# Editing a minibinder against a fungal cytochrome b5 domain protein

The target was a cytochrome b5 heme-binding domain-containing protein from the fungal order Pleosporales, and its sequence may represent just one domain.

Target sequence: MSTLKQGEVTLTDSELALYNGADPSKPIYLALNGTIYDVSISPTTYGPGGSYHFFAGKDAARAFLTGCFAEDSVPDLRGVEQMFIPVDPEEKAGLTPQEREMEMEKARKRKPLTKGELKNRHAQELKSARKQMVAGLEGWHMLFRGDKGKPYRRVGYVKREPGWVDKMPKRGLCEQAEKGRPVRKYD

The site combined helices and loops, with aromatic side chains such as Tyr46, Phe69 and Trp140 alongside the polar stretch from Gln176 to Arg181. Facing it was a 64-residue helical minibinder.

Starting binder: DERKKMKKELEELYKKVKKPGYKPNADDFKKLNDLVTKYGNADDKQFRMIRELRFIIIKAILLQ

Co-folded model of the target and the binder:
């Protein structure tokens, strides 16, 4: 049958999965945070056997932020802001014992923060982290809507029930994202 | 020093992918992920470089 030519589409996640390139009579779609893009111009990339076929037919917004495409090929963004929030040296994954002690010594030379100061710092860090999440996603949206020279284009939106994310299991940051968090500076 | 060696590898990958006309290599993305897992990003410069590298490599693959 003919493919859709114009107008916006609205697809559930199950319907979106049918646009993964397996059916040559259908375009190849992917979604990013609920927005559906047509990527059919790149069938060797997204079609069956392509290096990035696993993006086709799904919304992997979380993975575009965390980089963990095996674990995070889901649209659930809860907790991703943590990857932009600094980690105290005593808790930072991937430091050698020598590096950890050096950073902890710098921290010990600082006056401890009050409860109010800690709360304010956390609020400021969270605000900054959310800005970085939005900016990260916008970079990918710009690419997929055609702003970077390839004729990808937005074609519609994923249909989801209100509160859909609350029905998903909570998940923590994948190992790569956790190890990539910045170390808190103590000046 | 193992961390200095891994930092150098990250910077070399960064120079490779920043060259005009960069042709995507699936192994470059795998190497970046392996470096992040092994190395553990410890400062702001490395953090920005890792995120920019992900964007550049994935973008190059998606624009093929």

Every structure and binding outcome we will look at was computed, and none was measured. Each step made a pair of edits to the parent sequence, meaning the best design up to that point, and was compared with it. Edited positions always belong to the binder.

## Step 1: Phe47Asn/Arg51Gln

We began on the binder's third helix, where Phe47 rested against the target's Phe84, Gly180 and Pro182, and Arg51 also leaned on Phe84. The variant ranked lower and could not be placed reliably on the target. Smaller, polar side chains may have covered this nonpolar patch less well.

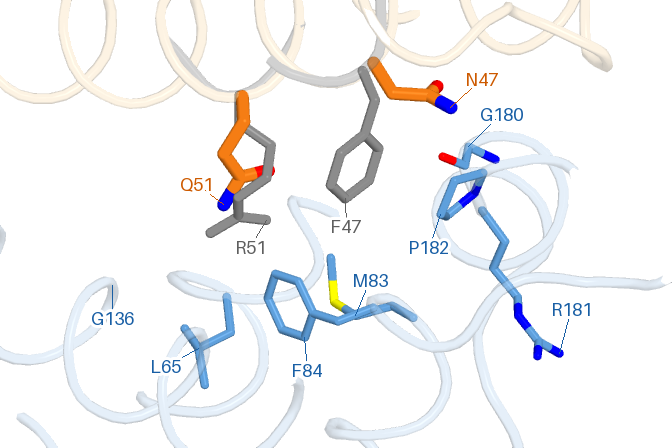
Phe47Asn/Arg51Gln overlaid on the parent's pose near target Phe84, Gly180 and Pro182, with old side chains gray, new ones orange and target residues blue. Throughout, dashed lines are the polar contacts of just the one model drawn; the text goes by what most predictions agree on, which may be fewer bonds.

## Step 2: Arg3Trp/Ala42Glu

Arg3, in the first helix, formed a salt bridge with target Glu99 and a hydrogen bond to the Gly94 backbone. Ala42, in a loop, grazed target Leu95 and Val183. Predicted affinity was lower, and the pose was uncertain. Tryptophan cannot form a salt bridge, and glutamate may have been unwelcome beside nonpolar neighbors.

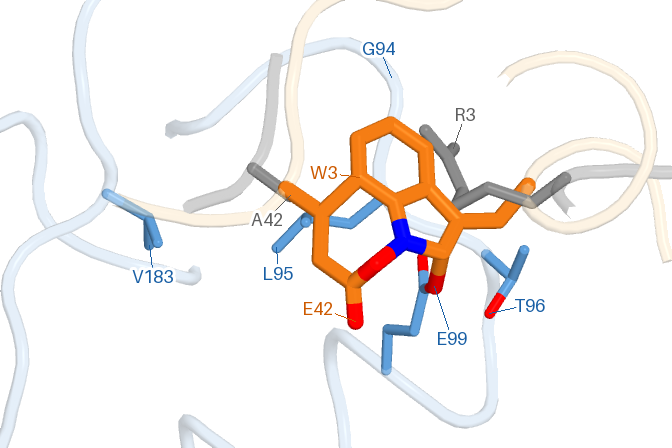
Arg3Trp/Ala42Glu near target Gly94, Leu95, Glu99 and Val183.

## Step 3: Ile58Trp/Leu62Phe

Farther along the third helix, Ile58 touched target Phe69 and Trp140. Leu62 sat in a pocket formed by the target's Tyr46, Phe55, Phe64, Trp140, Leu143 and Phe144. This pair gave a poorer predicted binder with no dependable pose. The chemistry stayed hydrophobic, so added bulk at one or both positions was a plausible cause.

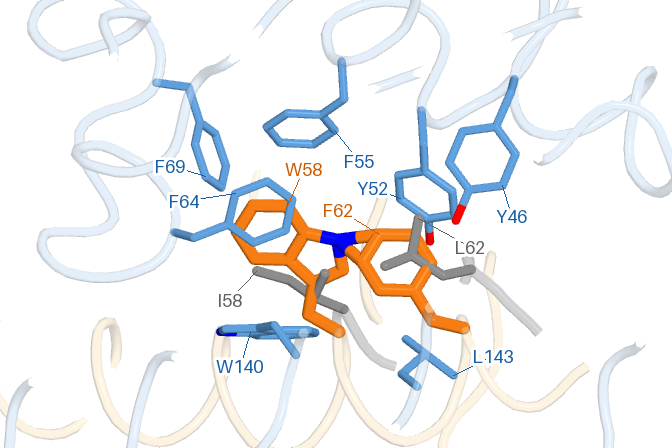
Ile58Trp/Leu62Phe among target Tyr46, Phe64, Phe69 and Trp140.

## Step 4: Phe47His/Lys59Tyr

Here histidine replaced the ring beside target Phe84 and Pro182, and tyrosine replaced Lys59, which lay against target Leu143. The ranking hardly moved, and the parent sequence stayed. Both new rings could in principle cover nonpolar surface, but the placement was too doubtful to tell.

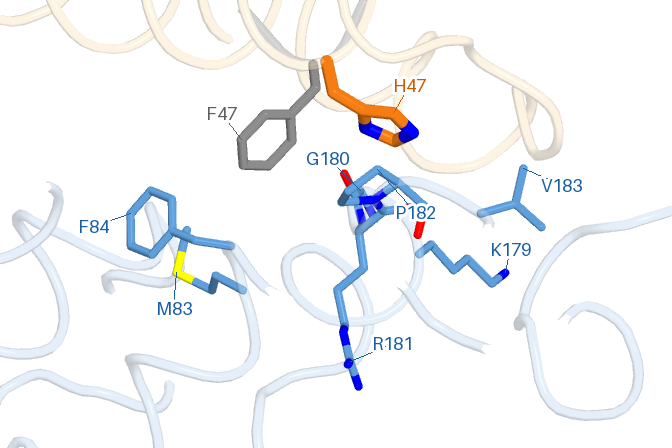
Phe47His near target Phe84, Gly180 and Pro182.

## Step 5: Phe55Ile/Ile61Phe

The binder's Phe55 lay over target Gly139 and Trp140, while Ile61 met target Tyr52. With their side chains swapped, the design ranked lower. No trustworthy pose emerged to show whether losing one ring or adding the other mattered more.

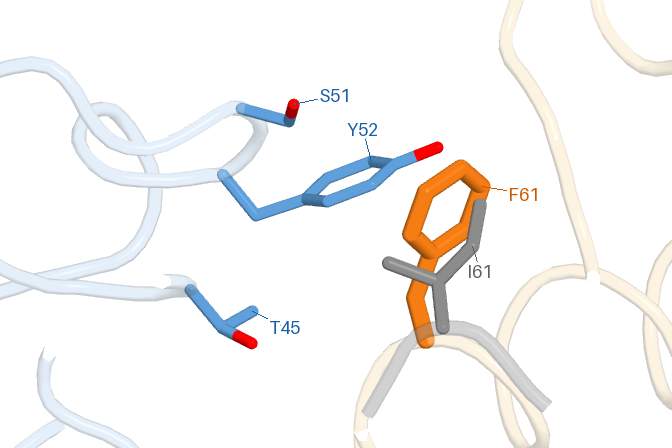
Ile61Phe overlaid on the parent's pose near target Thr45, Ser51 and Tyr52.

## Step 6: Arg54Met/Ile58Tyr

Arg54 only brushed target Thr66, Gly67 and Gln176, and Ile58 sat a turn away against Phe69 and Trp140. Predicted affinity fell, and the binding geometry was unresolved. A ring at 58 had again accompanied a loss, suggesting limited room, though the missing arginine could also have contributed.

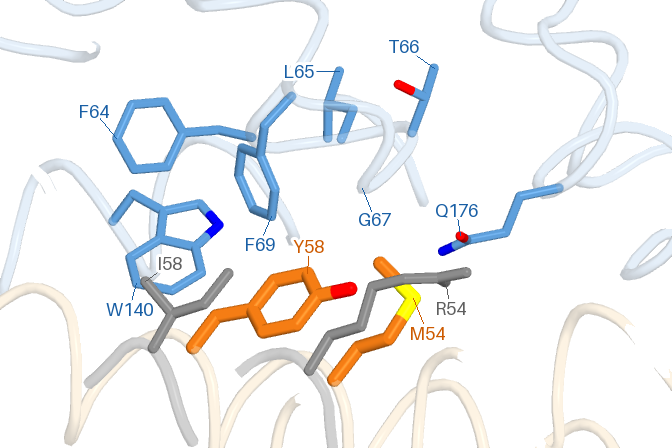
Arg54Met/Ile58Tyr near target Thr66, Phe69, Trp140 and Gln176.

## Step 7: Phe47Leu/Arg51Ala

Both binder residues that rested on target Phe84 now became smaller and aliphatic. The result was a poorer predicted binder, again without a reliable pose. Taken with step 1, this suggested that shrinking the pair was costly whether the replacements were polar or nonpolar.

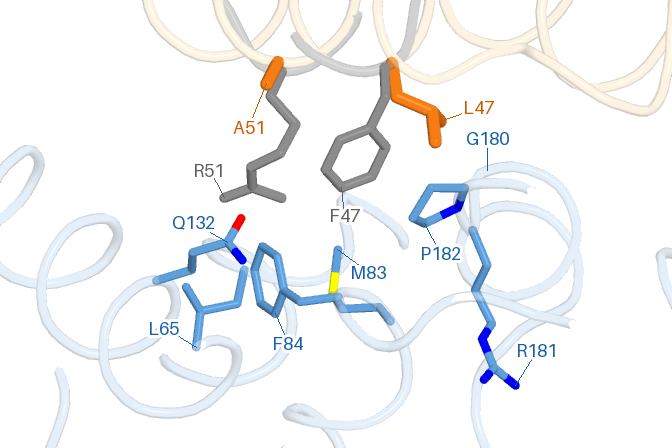
Phe47Leu/Arg51Ala overlaid on the parent's pose near target Met83, Phe84 and Pro182.

## Step 8: Arg3Gln/Phe47Tyr

Glutamine replaced the arginine paired with target Glu99, and the ring beside target Phe84 gained a hydroxyl. This design ranked lower, with its position unsettled. As in step 2, the lost salt bridge was a candidate explanation, although the tyrosine could not be ruled out.

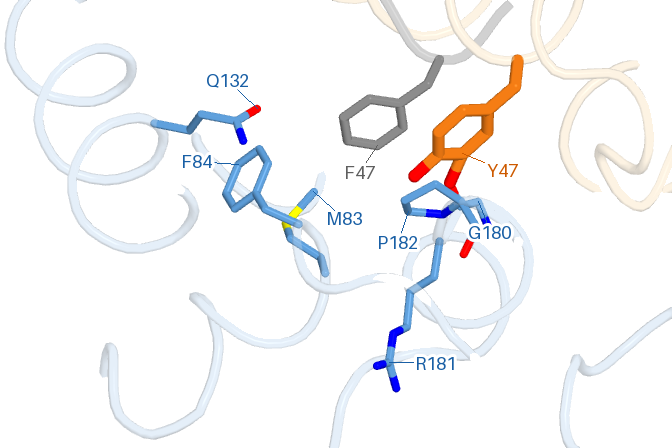
Phe47Tyr near target Phe84, Gly180 and Pro182.

## Step 9: Gly40Gln/Phe55Ile

Gly40, in the loop before the third helix, made only glancing contact with target Lys92 and Lys179. The binder's Phe55 still covered target Gly139 and Trp140. Predicted affinity was far higher, and this variant became the parent sequence.

Ile55 rested on target Trp140, Gln40 just reached Lys179, and the whole binder shifted. Its Asp44 now met target Gly180 and hydrogen-bonded to the Val183 backbone, while Phe47 gained contact with Gln176. In exchange, the second helix gave up contacts with target Phe69, Gln176 and Lys179.

The smaller side chain at 55 may have let the helix settle differently, or replacing glycine may have reshaped the loop. Since Phe55Ile also appeared in the lower-ranked step 5, its partner edit evidently mattered, and neither edit could take sole credit.

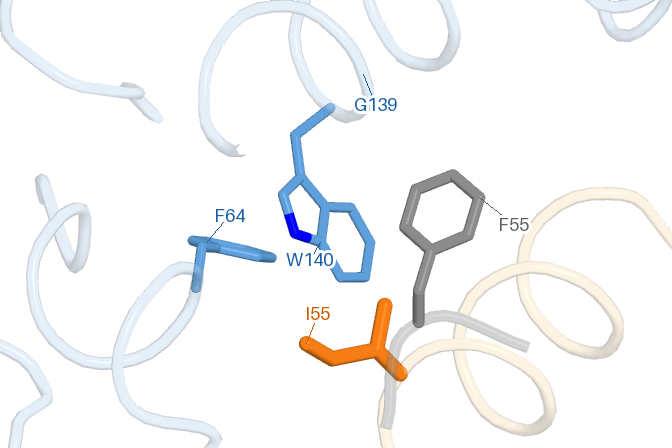
Phe55Ile beside target Phe64, Gly139 and Trp140.

## Step 10: Ile58Trp/Lys59Met

In the new pose, Ile58 nestled among target Tyr52, Phe69 and Trp140, and Lys59 ran along Trp140 and Leu143. The variant ranked far lower and had no credible placement. Crowding by a large ring at 58 would fit steps 3 and 6 too, but the methionine's share was unknown.

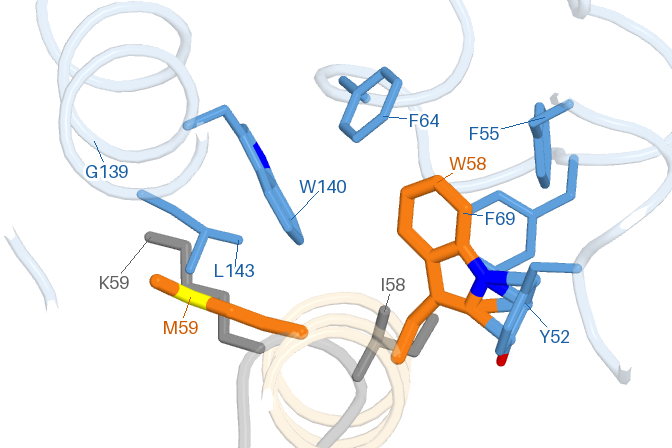
Ile58Trp/Lys59Met near target Tyr52, Phe69, Trp140 and Leu143.

## Step 11: Lys7Glu/Phe29Met

Neither Lys7 in the first helix nor Phe29 in the second made lasting contact with the target at this point. Editing them produced a better predicted binder, which took over as the parent sequence. Glu7 stayed clear of the target, Met29 lightly touched target Tyr52, and the binder's Val36 picked up contact with target Gln176. These small changes did not clearly explain the gain.

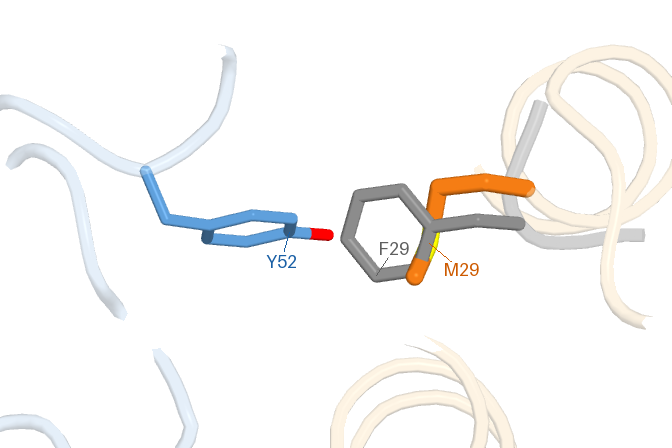
Phe29Met near target Tyr52.

## Step 12: Phe47Tyr/Leu62Phe

Phe47 now lay against target Gln176 and Lys179. Leu62 touched target Tyr46, Tyr52 and Phe144, with a backbone hydrogen bond to Tyr152. Predicted affinity was essentially unchanged, so we kept the parent sequence.

Tyr47 preserved the same contacts. Phe62 reached more of the pocket, including the target's Leu30, Phe55, Phe64 and Trp140, and added a backbone hydrogen bond to Tyr46. The pocket apparently had room for a ring, yet broader contact brought no net benefit.

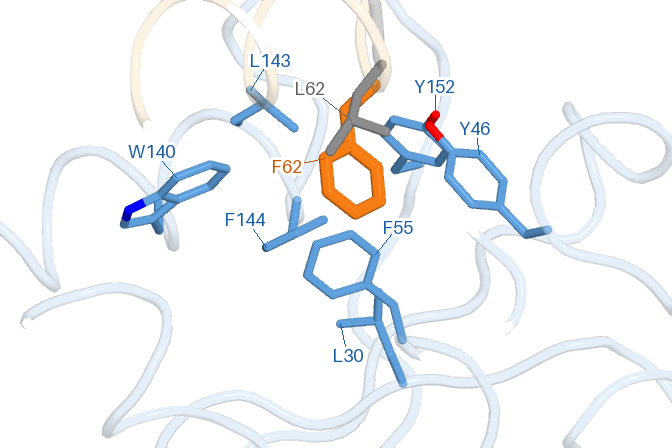
Leu62Phe among target Leu30, Tyr46, Phe55, Trp140 and Phe144.

## Step 13: Asp44Tyr/Leu62Ile

Asp44, early in the third helix, touched target Gly180 and hydrogen-bonded to the Val183 backbone, while Leu62 occupied the aromatic pocket. The edited design ranked lower.

Tyr44 spread along target Gly180 through Val183 but lacked that hydrogen bond, and the binder's Arg48 lost its own bond to the Gly180 backbone. Ile62 largely retained leucine's contacts. Trading hydrogen bonds for surface coverage was the likelier cost, though isoleucine's different branching could have played a part.

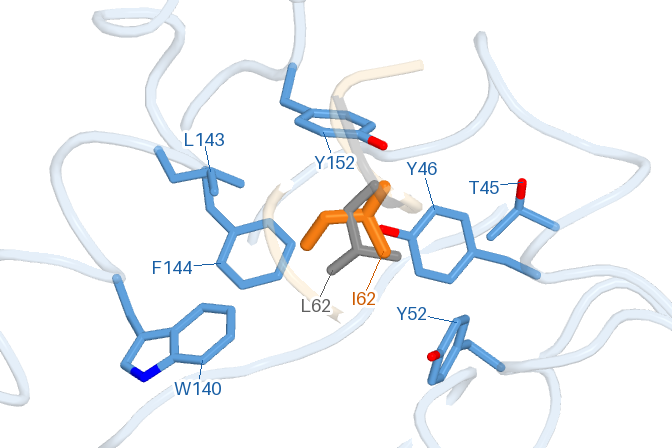
Leu62Ile among target Tyr46, Tyr52, Leu143 and Phe144.

## Step 14: Arg54Ile/Lys59Arg

Arg54 by now leaned on target Phe69 and hydrogen-bonded to Gln176, and Lys59 lay along Trp140 and Leu143. This was a much poorer predicted binder, whose pose could not be pinned down. Isoleucine's side chain cannot hydrogen-bond, which offered one explanation. Arginine kept the charge at 59, but its broader tip might have fitted badly.

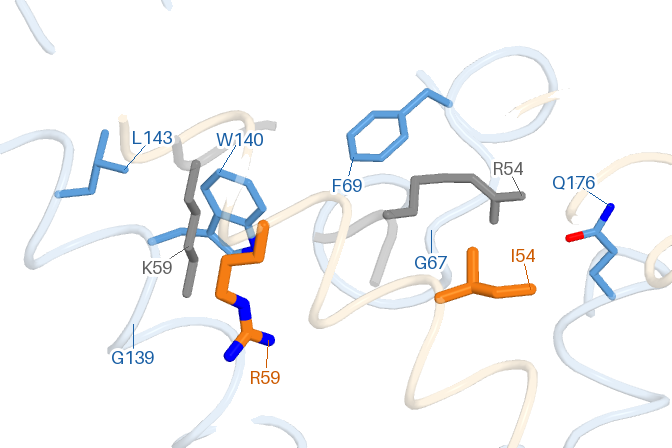
Arg54Ile/Lys59Arg overlaid on the parent's pose near target Phe69, Trp140, Leu143 and Gln176.

## Step 15: Arg54Lys/Leu62Phe

Lysine replaced the arginine spanning target Phe69 and Gln176, and phenylalanine replaced the leucine beside Tyr46 and Phe144. The variant ranked about level with the parent sequence and was not carried forward.

Lys54 kept both interactions, suggesting that a long, positive hydrogen-bond donor suited this spot. Phe62 again reached more of the pocket. Elsewhere, the binder's Met29 gained contact with target Phe69, while Arg51 lost its hydrogen bond to the Leu65 backbone, so gains and losses may have canceled.

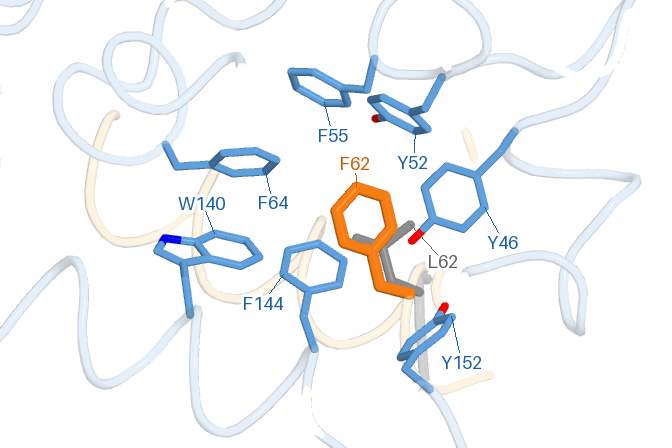
Leu62Phe among target Tyr46, Tyr52, Phe64, Trp140 and Phe144.

## Step 16: Ile50Leu/Ile55Ala

Ile50 only skimmed target Gln176, whereas Ile55 sat directly against Trp140. Predicted affinity dropped sharply, leaving no well-defined pose. The edit at 50 was conservative and peripheral, so the more probable cause was that alanine was too small to cover the tryptophan.

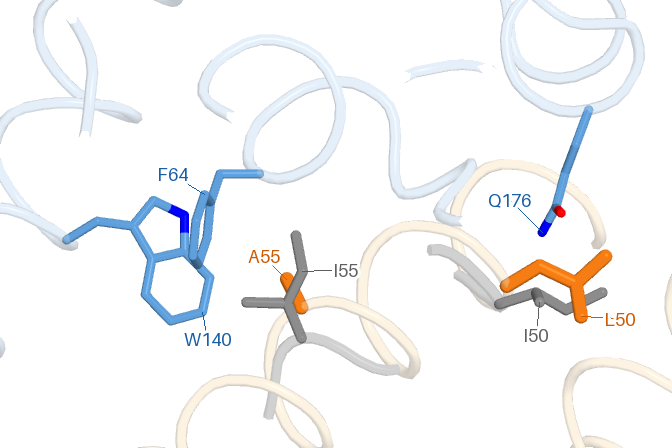
Ile50Leu/Ile55Ala near target Phe64, Trp140 and Gln176.

## Step 17: Arg51Phe/Ile58Pro

Arg51 hydrogen-bonded to the backbone of target Leu65 and rested on Met83. Ile58 held its place among Tyr52, Phe69 and Trp140. The pair ranked far lower, and the complex was uncertain. Proline, which lacks a backbone NH, probably distorted the main binding helix, and phenylalanine could not supply arginine's hydrogen bond.

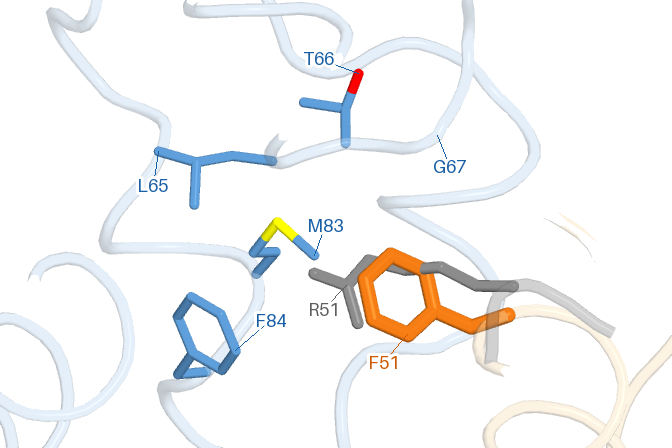
Arg51Phe overlaid on the parent's pose near target Leu65, Met83 and Phe84.

## Step 18: Arg48Ile/Leu63Tyr

Arg48 lay along target Gly180 and Pro182 and hydrogen-bonded to the Gly180 backbone. Leu63, at the helix's far end, touched target Leu143 and Lys148. Predicted affinity was far lower, with no convincing pose. Losing the hydrogen bond at 48 would echo step 13, although tyrosine might also have been too bulky at 63.

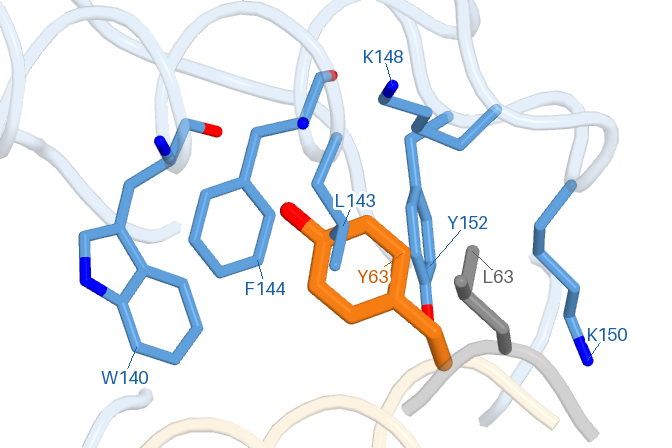
Leu63Tyr overlaid on the parent's pose near target Leu143, Lys148 and Lys150.

## The design and what this target wants

The best design came from step 11 and carried Lys7Glu/Phe29Met/Gly40Gln/Phe55Ile. It ranked far higher than the starting binder, and its interface was predicted with confidence.

Final binder: DERKKMEKELEELYKKVKKPGYKPNADDMKKLNDLVTKYQNADDKQFRMIRELRIIIIKAILLQ

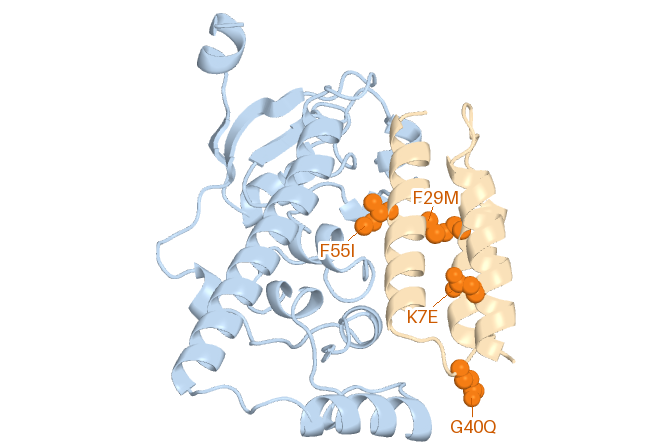
The final complex, with the target pale blue, the binder pale orange and side chains that differ from the start as orange spheres.

Because edits came in pairs, lessons about single positions remain inferences. The predictions favored a binder whose third helix carried most of the interface, with medium-sized hydrophobic side chains toward its end. Ile55 covered target Trp140, Ile58 fitted among Tyr52, Phe69 and Trp140, and Ile61, Lys59 and Leu63 flanked them against Tyr52 and Leu143. Position 62 accepted leucine or phenylalanine in the aromatic pocket, with no evident advantage for the ring.

Earlier in that helix, the predictions favored polar side chains able to reach the target's backbone: Asp44 to Val183, Arg48 to Gly180 and Arg51 to Leu65. They also supported arginine or lysine at 54 for target Gln176, an aromatic ring at 47, and, more tentatively, Arg3 opposite target Glu99.

The changes to avoid, by these predictions, were large rings or proline at 58, alanine at 55, and hydrophobic replacements for the hydrogen-bonding residues. Touching more of the target did not by itself raise predicted affinity.